Target, a type 1 periplasmic binding fold superfamily protein from Bacteroidota: MKPRFSFALLLLLSSTCLLQSCKKDDEPEPVNEEELITTFRLTFTEVGNSSNTFTATLSDPDGEGPTAPTVDEIMLDSATTYNVTAEFLNESDPNDVEDITEEIREEDDQHLLCFSPSGVDLTVNRTDSDGTYEVGLTSDWVAGAAGSGTITIALRHQPGVKDGTCDPGEADLEATFDVTIQ

Starting nanobody (VHH): QVQLQESGGGLVQPGGSLRLSCAASGFTFSNFRMSWVRQAPGEGREWVSDISWDDNDTFYADSVKGRFTIARDNVKNTLYLLMDSLKSDDTAVYYCARIWWWSRRRRSGSGHWGQGTQVTVSS

Co-folded model of the target and the binder:
Amino acid sequence: MKPRFSFALLLLLSSTCLLQSCKKDDEPEPVNEEELITTFRLTFTEVGNSSNTFTATLSDPDGEGPTAPTVDEIMLDSATTYNVTAEFLNESDPNDVEDITEEIREEDDQHLLCFSPSGVDLTVNRTDSDGTYEVGLTSDWVAGAAGSGTITIALRHQPGVKDGTCDPGEADLEATFDVTIQ
Amino acid sequence: QVQLQESGGGLVQPGGSLRLSCAASGFTFSNFRMSWVRQAPGEGREWVSDISWDDNDTFYADSVKGRFTIARDNVKNTLYLLMDSLKSDDTAVYYCARIWWWSRRRRSGSGHWGQGTQVTVSS
Repeated sequence: MKPRFSFALLLLLSSTCLLQSCKKDDEPEPVNEEELITTFRLTFTEVGNSSNTFTATLSDPDGEGPTAPTVDEIMLDSATTYNVTAEFLNESDPNDVEDITEEIREEDDQHLLCFSPSGVDLTVNRTDSDGTYEVGLTSDWVAGAAGSGTITIALRHQPGVKDGTCDPGEADLEATFDVTIQ
Repeated sequence: QVQLQESGGGLVQPGGSLRLSCAASGFTFSNFRMSWVRQAPGEGREWVSDISWDDNDTFYADSVKGRFTIARDNVKNTLYLLMDSLKSDDTAVYYCARIWWWSRRRRSGSGHWGQGTQVTVSS
């Protein structure tokens, strides 16, 4: 029965009800469910040796809670190229893992992964596209000479301003991994 | 080893100004987001401000917005916090942090911390 669509216009009551709901006892949850990223995982597959597949994960499932975040070191062989995929997950509920990577793919024209290796002979070439610009959910990592350094990876959100560079928009998250090329 | 050394704290009257510095060594400073956090007596640590590796993004807690300015010098490997219009509520130990995991949505991060510098604002 839709008796009161005009009285549903007094649904300023509905608005009031929503305000009271938000004010009383419910914490806003939509932020955590839709855009919360707790886990960043990279999967490496050696070019020319696909049986050599491994991951490096950064995980912080309770944010600033008592559980310390964890980060894997990235260990690469010298003079070796890897096909790399990036995944973003919400594992804040370990019984209901949310795949944030799919949301990024659906809005790939608004996102860019930015890679900044430092102190290490590592080159990253993105291999995917939104039809116009690169994205970075897949990439080739070319390891050169042995050494140790870092790589910083940022997920940029660039709605309406994506131009193929890392400058426009804002970072949604940043992660830094230690890298050893051996 | 990562080393962060804060300095520039002190005793100041309300309305005064201070400039904090954080000297960084043992890592490539220009590749990391850096942050200031503070801890008042008997309180947990409170995020104050952060700045991206390339100066492109700066963020401030509402309690300090308009009064504090974060800056970095990637040549000297130094992070700064310029504090104006200080209030008694700004009394805390201020820590510099190197951030290795950061999320804009939560405005939080995980990092390595310095030893801190005391700021005391009292008449």

The site centres on the target strand from E170 to T176, with numbering sequential along each chain. Binder CDR3 residues W100, W102 and R104 pair with its backbone, while W101 rests in a mostly hydrophobic patch that includes target F40, L58 and L173. Binder R33 and R104 form salt bridges with the strand's acidic side chains. All structures and outcomes here are computed, not measured.

Assuming the binder acquires R33->F + R106->Q + S108->N, the complex is predicted to be far less stable. In the parent, R33 pairs with target E174, R106 lies against target L36 and G63, and S108 has no lasting partner. The mutant cannot be placed reliably. Losing positive charge beside an acidic surface is a plausible cause, though no single mutation can be blamed.

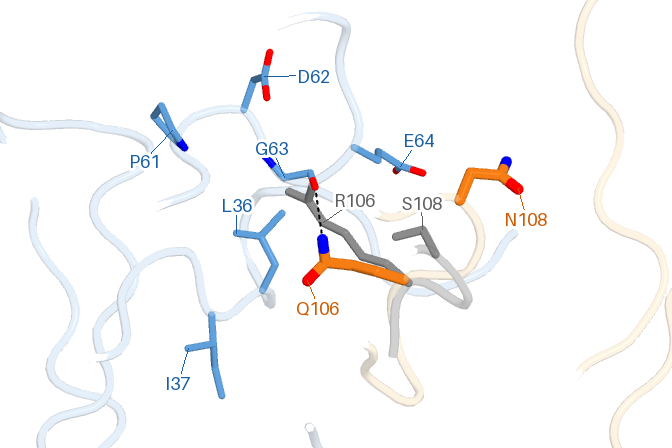
R106->Q and S108->N near target L36, D62 and G63, with old side chains gray, new ones orange and target residues blue. Here and below, any dashes link polar atoms that lie close in one sampled model; some don't hold up in repeat predictions, and the text doesn't count them.

For the W101->E mutant, the modelled interface binds far worse. The parent's indole touches target I37, F40, L58 and L173, as well as D60. Glutamate would put a negative charge among nonpolar groups and next to another acid, which may be why no convincing pose emerges.

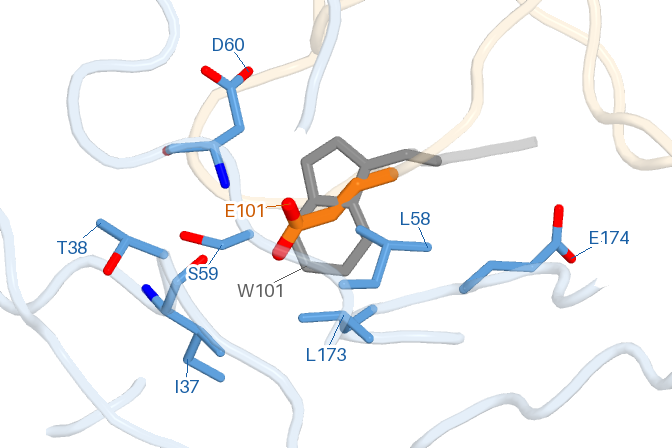
W101->E among target I37, L58, D60 and L173.

Following D57->Y, the computed complex is far less stable. In CDR2 of the parent, D57 forms a salt bridge with target R156. Tyrosine removes that charge and adds bulk, and the mutant's placement is too uncertain to say which matters.

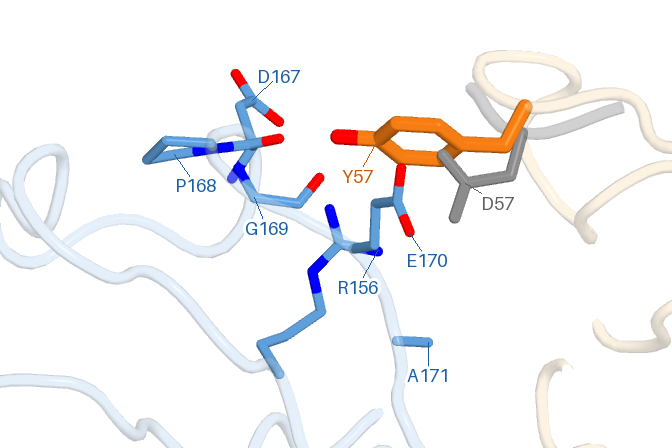
D57->Y laid onto the parent's pose, near target R156, E170 and A171.

S103->T is predicted to improve binding. Serine only grazes target D172 and L173, whereas threonine settles against L173, probably through its added methyl group. Binder W101 also gains a hydrogen bond to target D60 and contact with P69. This mutant becomes the parent.

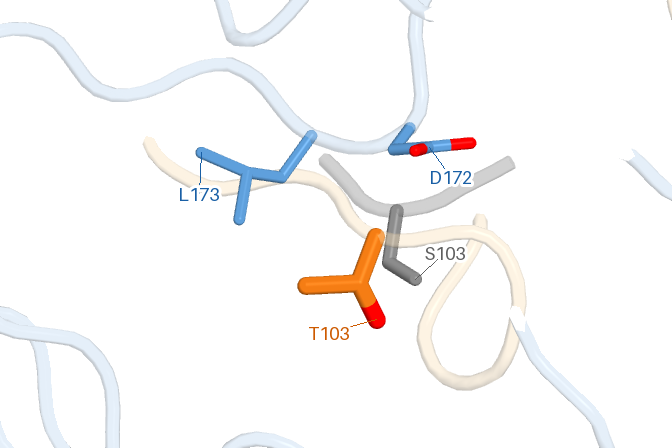
S103->T beside target D172 and L173.

With R105->K + S110->G, the complex is expected to be less stable. In the current parent, R105 leans on target L36 and pairs with E64, but lysine merely brushes target E34 and E35. Glycine gives up the contact between S110 and target P69, and binder W101 loses that proline too. Either mutation could be responsible, and neither is kept.

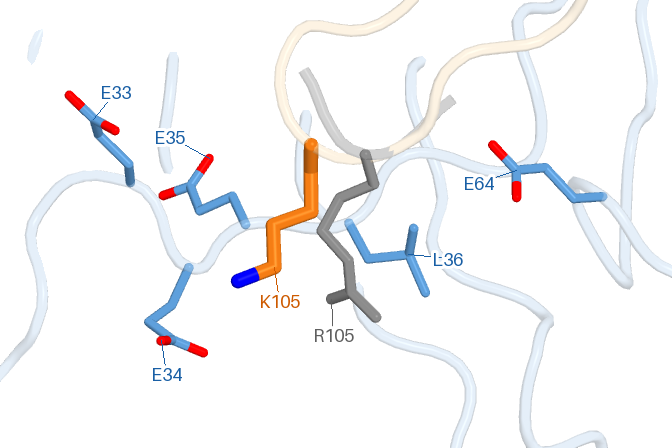
R105->K near target E34, E35, L36 and E64.

For D57->S + W100->K + R104->K, the modelled interface binds about the same, so the parent stays. S57 loses the aspartate's contacts, including target R156. K100 keeps the backbone bond to target T176 and trades packing around target L58 and V71 for a salt bridge to D178. K104 still pairs with target E170 and D172. Gains may offset losses, and the tolerance of serine hints that bulk contributes to the D57->Y result.

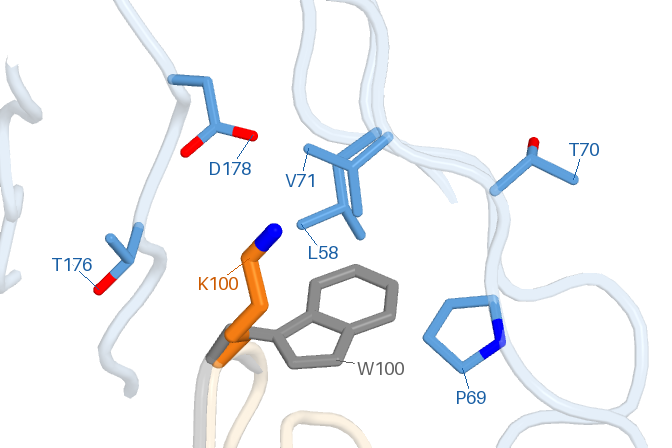
W100->K near target L58, V71, T176 and D178.

Following F32->N + R106->I, the predicted complex is far less stable. The parent's F32 covers target T176, while R106 pairs with target D60 and D62 and hydrogen-bonds to the backbone of that loop. Isoleucine can make none of these polar bonds, and asparagine offers less packing surface than phenylalanine. Both may matter, but there is no dependable pose to inspect.

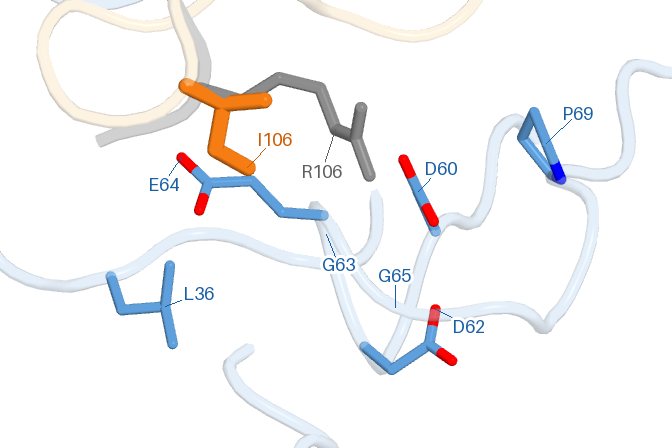
R106->I beside target D60, D62, G63 and G65.

W53->Y + D57->R + R104->I is predicted to impair binding severely. W53 only skims the target, so the other mutations are likelier causes. Arginine at 57 would face the like charge of target R156, and isoleucine at 104 cannot pair with target E170 and D172. The mutant's binding geometry is unresolved.

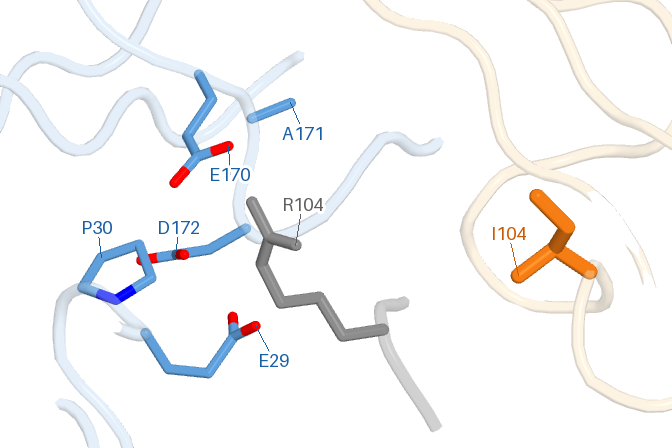
R104->I laid onto the parent's pose, near target E170, A171 and D172.

If the binder acquires N56->Y, the complex is expected to be less stable. Asparagine hydrogen-bonds to the backbone of target D167, while tyrosine finds no steady partner. Neighbouring binder D57 also loses its bonds to target R156 and A171, suggesting that the large ring unsettles this part of CDR2.

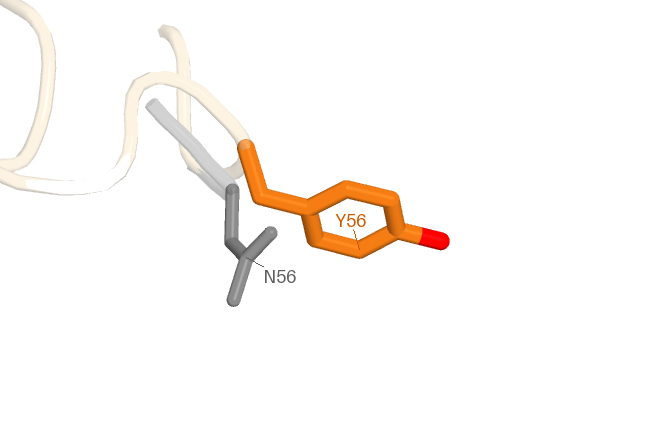
N56->Y, with the parent laid onto the mutant's pose.

For I99->S + W101->I + T103->R, predicted binding is far worse. I99 makes no regular target contact, but W101 fills the hydrophobic patch and T103 touches target L173. A shorter, branched residue at 101 and a long, charged one at 103 may both fit poorly, and serine at 99 could alter the loop's shape. No trustworthy pose distinguishes these possibilities.

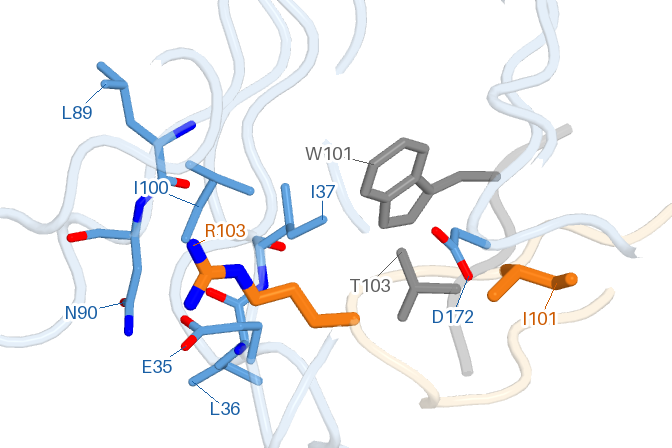
W101->I and T103->R laid onto the parent's pose, near target L36, I37 and D172.

Following R106->S, the modelled complex is less stable. The salt bridges to target D60 and D62 disappear, along with the backbone bonds to target G63 and G65, and serine hardly reaches the loop. This isolated change suggests that arginine's length and charge are useful here.

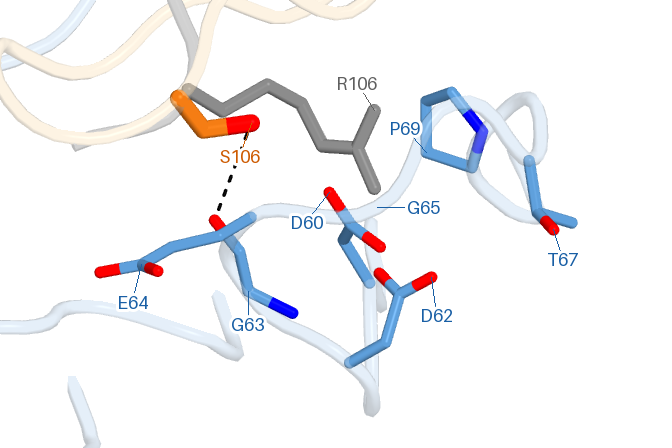
R106->S beside target D60, D62, G63 and E64.

N31->D is predicted to improve binding and is carried forward. This CDR1 residue keeps its hydrogen bond to target S118 but loses the backbone bond with target T152. Binder N56 and D57 also each lose a hydrogen bond, so the contacts do not explain the gain.

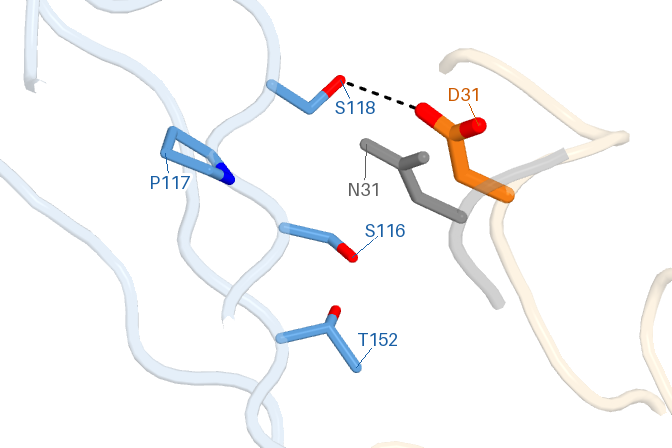
N31->D near target S118 and T152.

Assuming the binder acquires W101->M + R107->L + G109->I, the complex is expected to be more stable. Methionine keeps a smaller footprint than tryptophan, on target T38, L58 and L173. Where glycine has no partner, I109 meets target L58, S59, D60 and P69, while position 107 remains unengaged. The pose shifts: binder W100 leaves target L58 and P69 for D178, and binder D31 bonds to target T150. M101 and I109 may be sharing the surface previously covered by the tryptophans. All three mutations enter the parent.

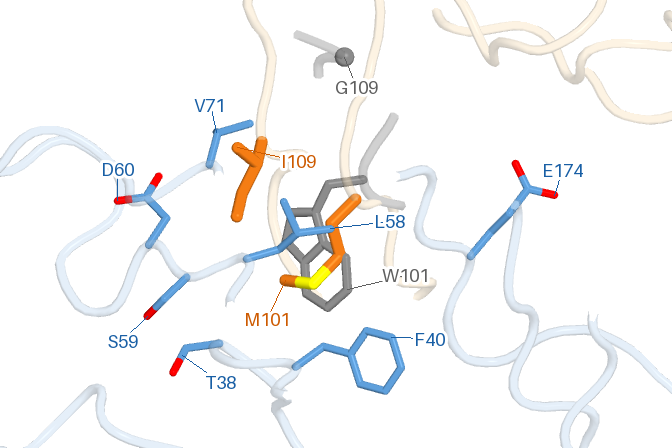
W101->M and G109->I near target T38, L58, S59 and D60.

For the W100->Q mutant, the modelled interface binds about as well, and the parent is retained. Glutamine loses the packing on target V71 and D178 but preserves the backbone pairing with target T176 and adds a side-chain bond to that backbone. As with lysine earlier, the main chain seems to matter more than the ring.

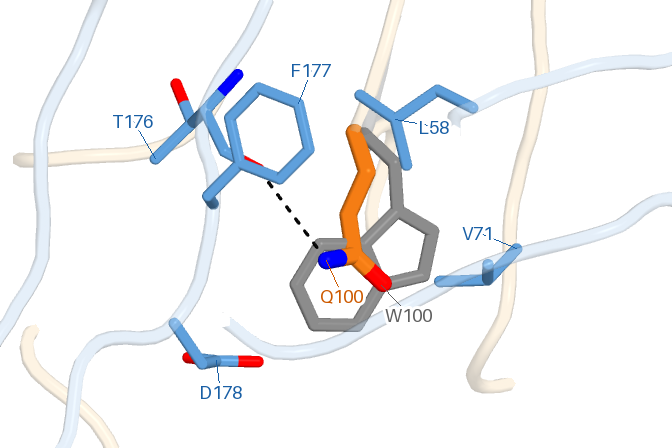
W100->Q near target V71, T176 and D178.

Following M101->W + I109->G, the computed complex is far less stable. Tryptophan regains its broad contact with the hydrophobic patch, but glycine abandons target L58, S59, D60 and P69. L107 is still present, so the earlier gain probably depends on M101, I109 or both. A wider footprint at 101 does not make up the difference.

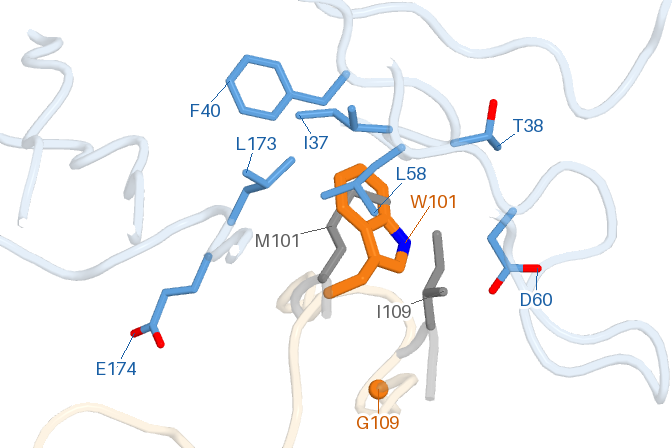
M101->W and I109->G near target F40, L58, D60 and L173.

L107->I + S110->A is predicted to improve binding, and both are kept. Neither parent residue holds a steady contact, whereas A110 rests on target P69 and I107 lightly touches target D60. The pose shifts again, and binder S108 gains a hydrogen bond to target D60, although binder R104 loses its backbone pairing with target D172. Alanine's methyl group plausibly suits the proline ring, but the two mutations are not tested separately.

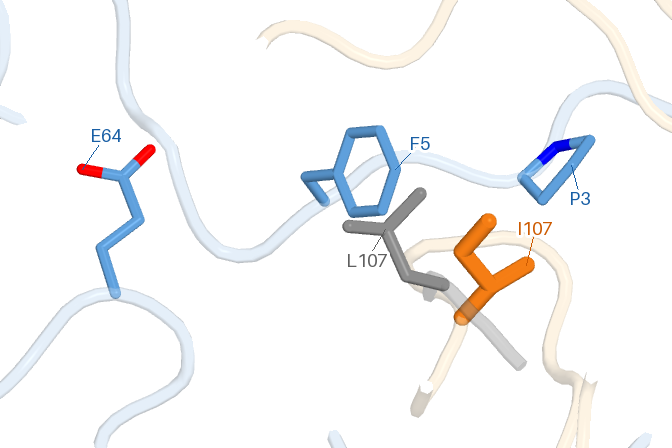
L107->I near target P3, F5 and E64.

This mutant is the best design overall, with far better predicted binding than the start: QVQLQESGGGLVQPGGSLRLSCAASGFTFSDFRMSWVRQAPGEGREWVSDISWDDNDTFYADSVKGRFTIARDNVKNTLYLLMDSLKSDDTAVYYCARIWMWTRRRISIAGHWGQGTQVTVSS

It carries N31->D + W101->M + S103->T + R107->I + G109->I + S110->A. In its confidently modelled pose, binder framework residues V37 and R45 also touch target F5 and F7 respectively, while I109 no longer shows a steady contact.

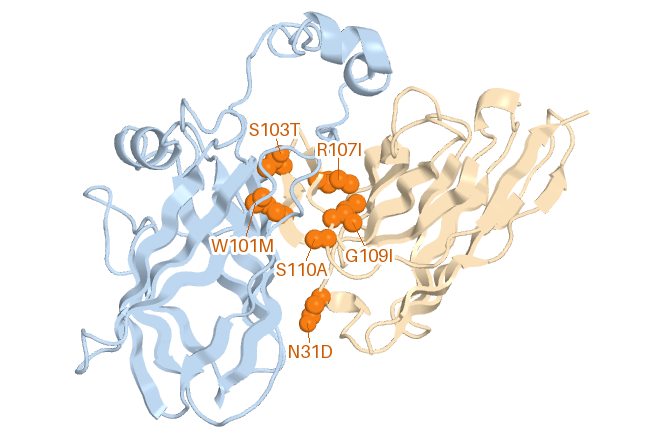
The whole final complex, with the target pale blue, the binder pale orange and side chains that differ from the start as orange spheres.

Against this target, the predictions favor a CDR3 whose backbone at 100 and 102 pairs with target T176 and E174, with some freedom in the side chain at 100. Around that pairing they favor moderate nonpolar packing: threonine at 103 against target L173, methionine at 101 in combination with isoleucine at 109, and alanine at 110 on target P69 in combination with isoleucine at 107. Aspartate is preferred to asparagine at 31, near target S118 and T150. The best design also keeps F32 against target T176, and arginines at 33 and 104 to 106 facing a largely acidic surface. The changes to avoid are an acid at 101, bulky residues at 56 or 57, a short side chain at 106, and combinations that replace the interface arginines with uncharged residues.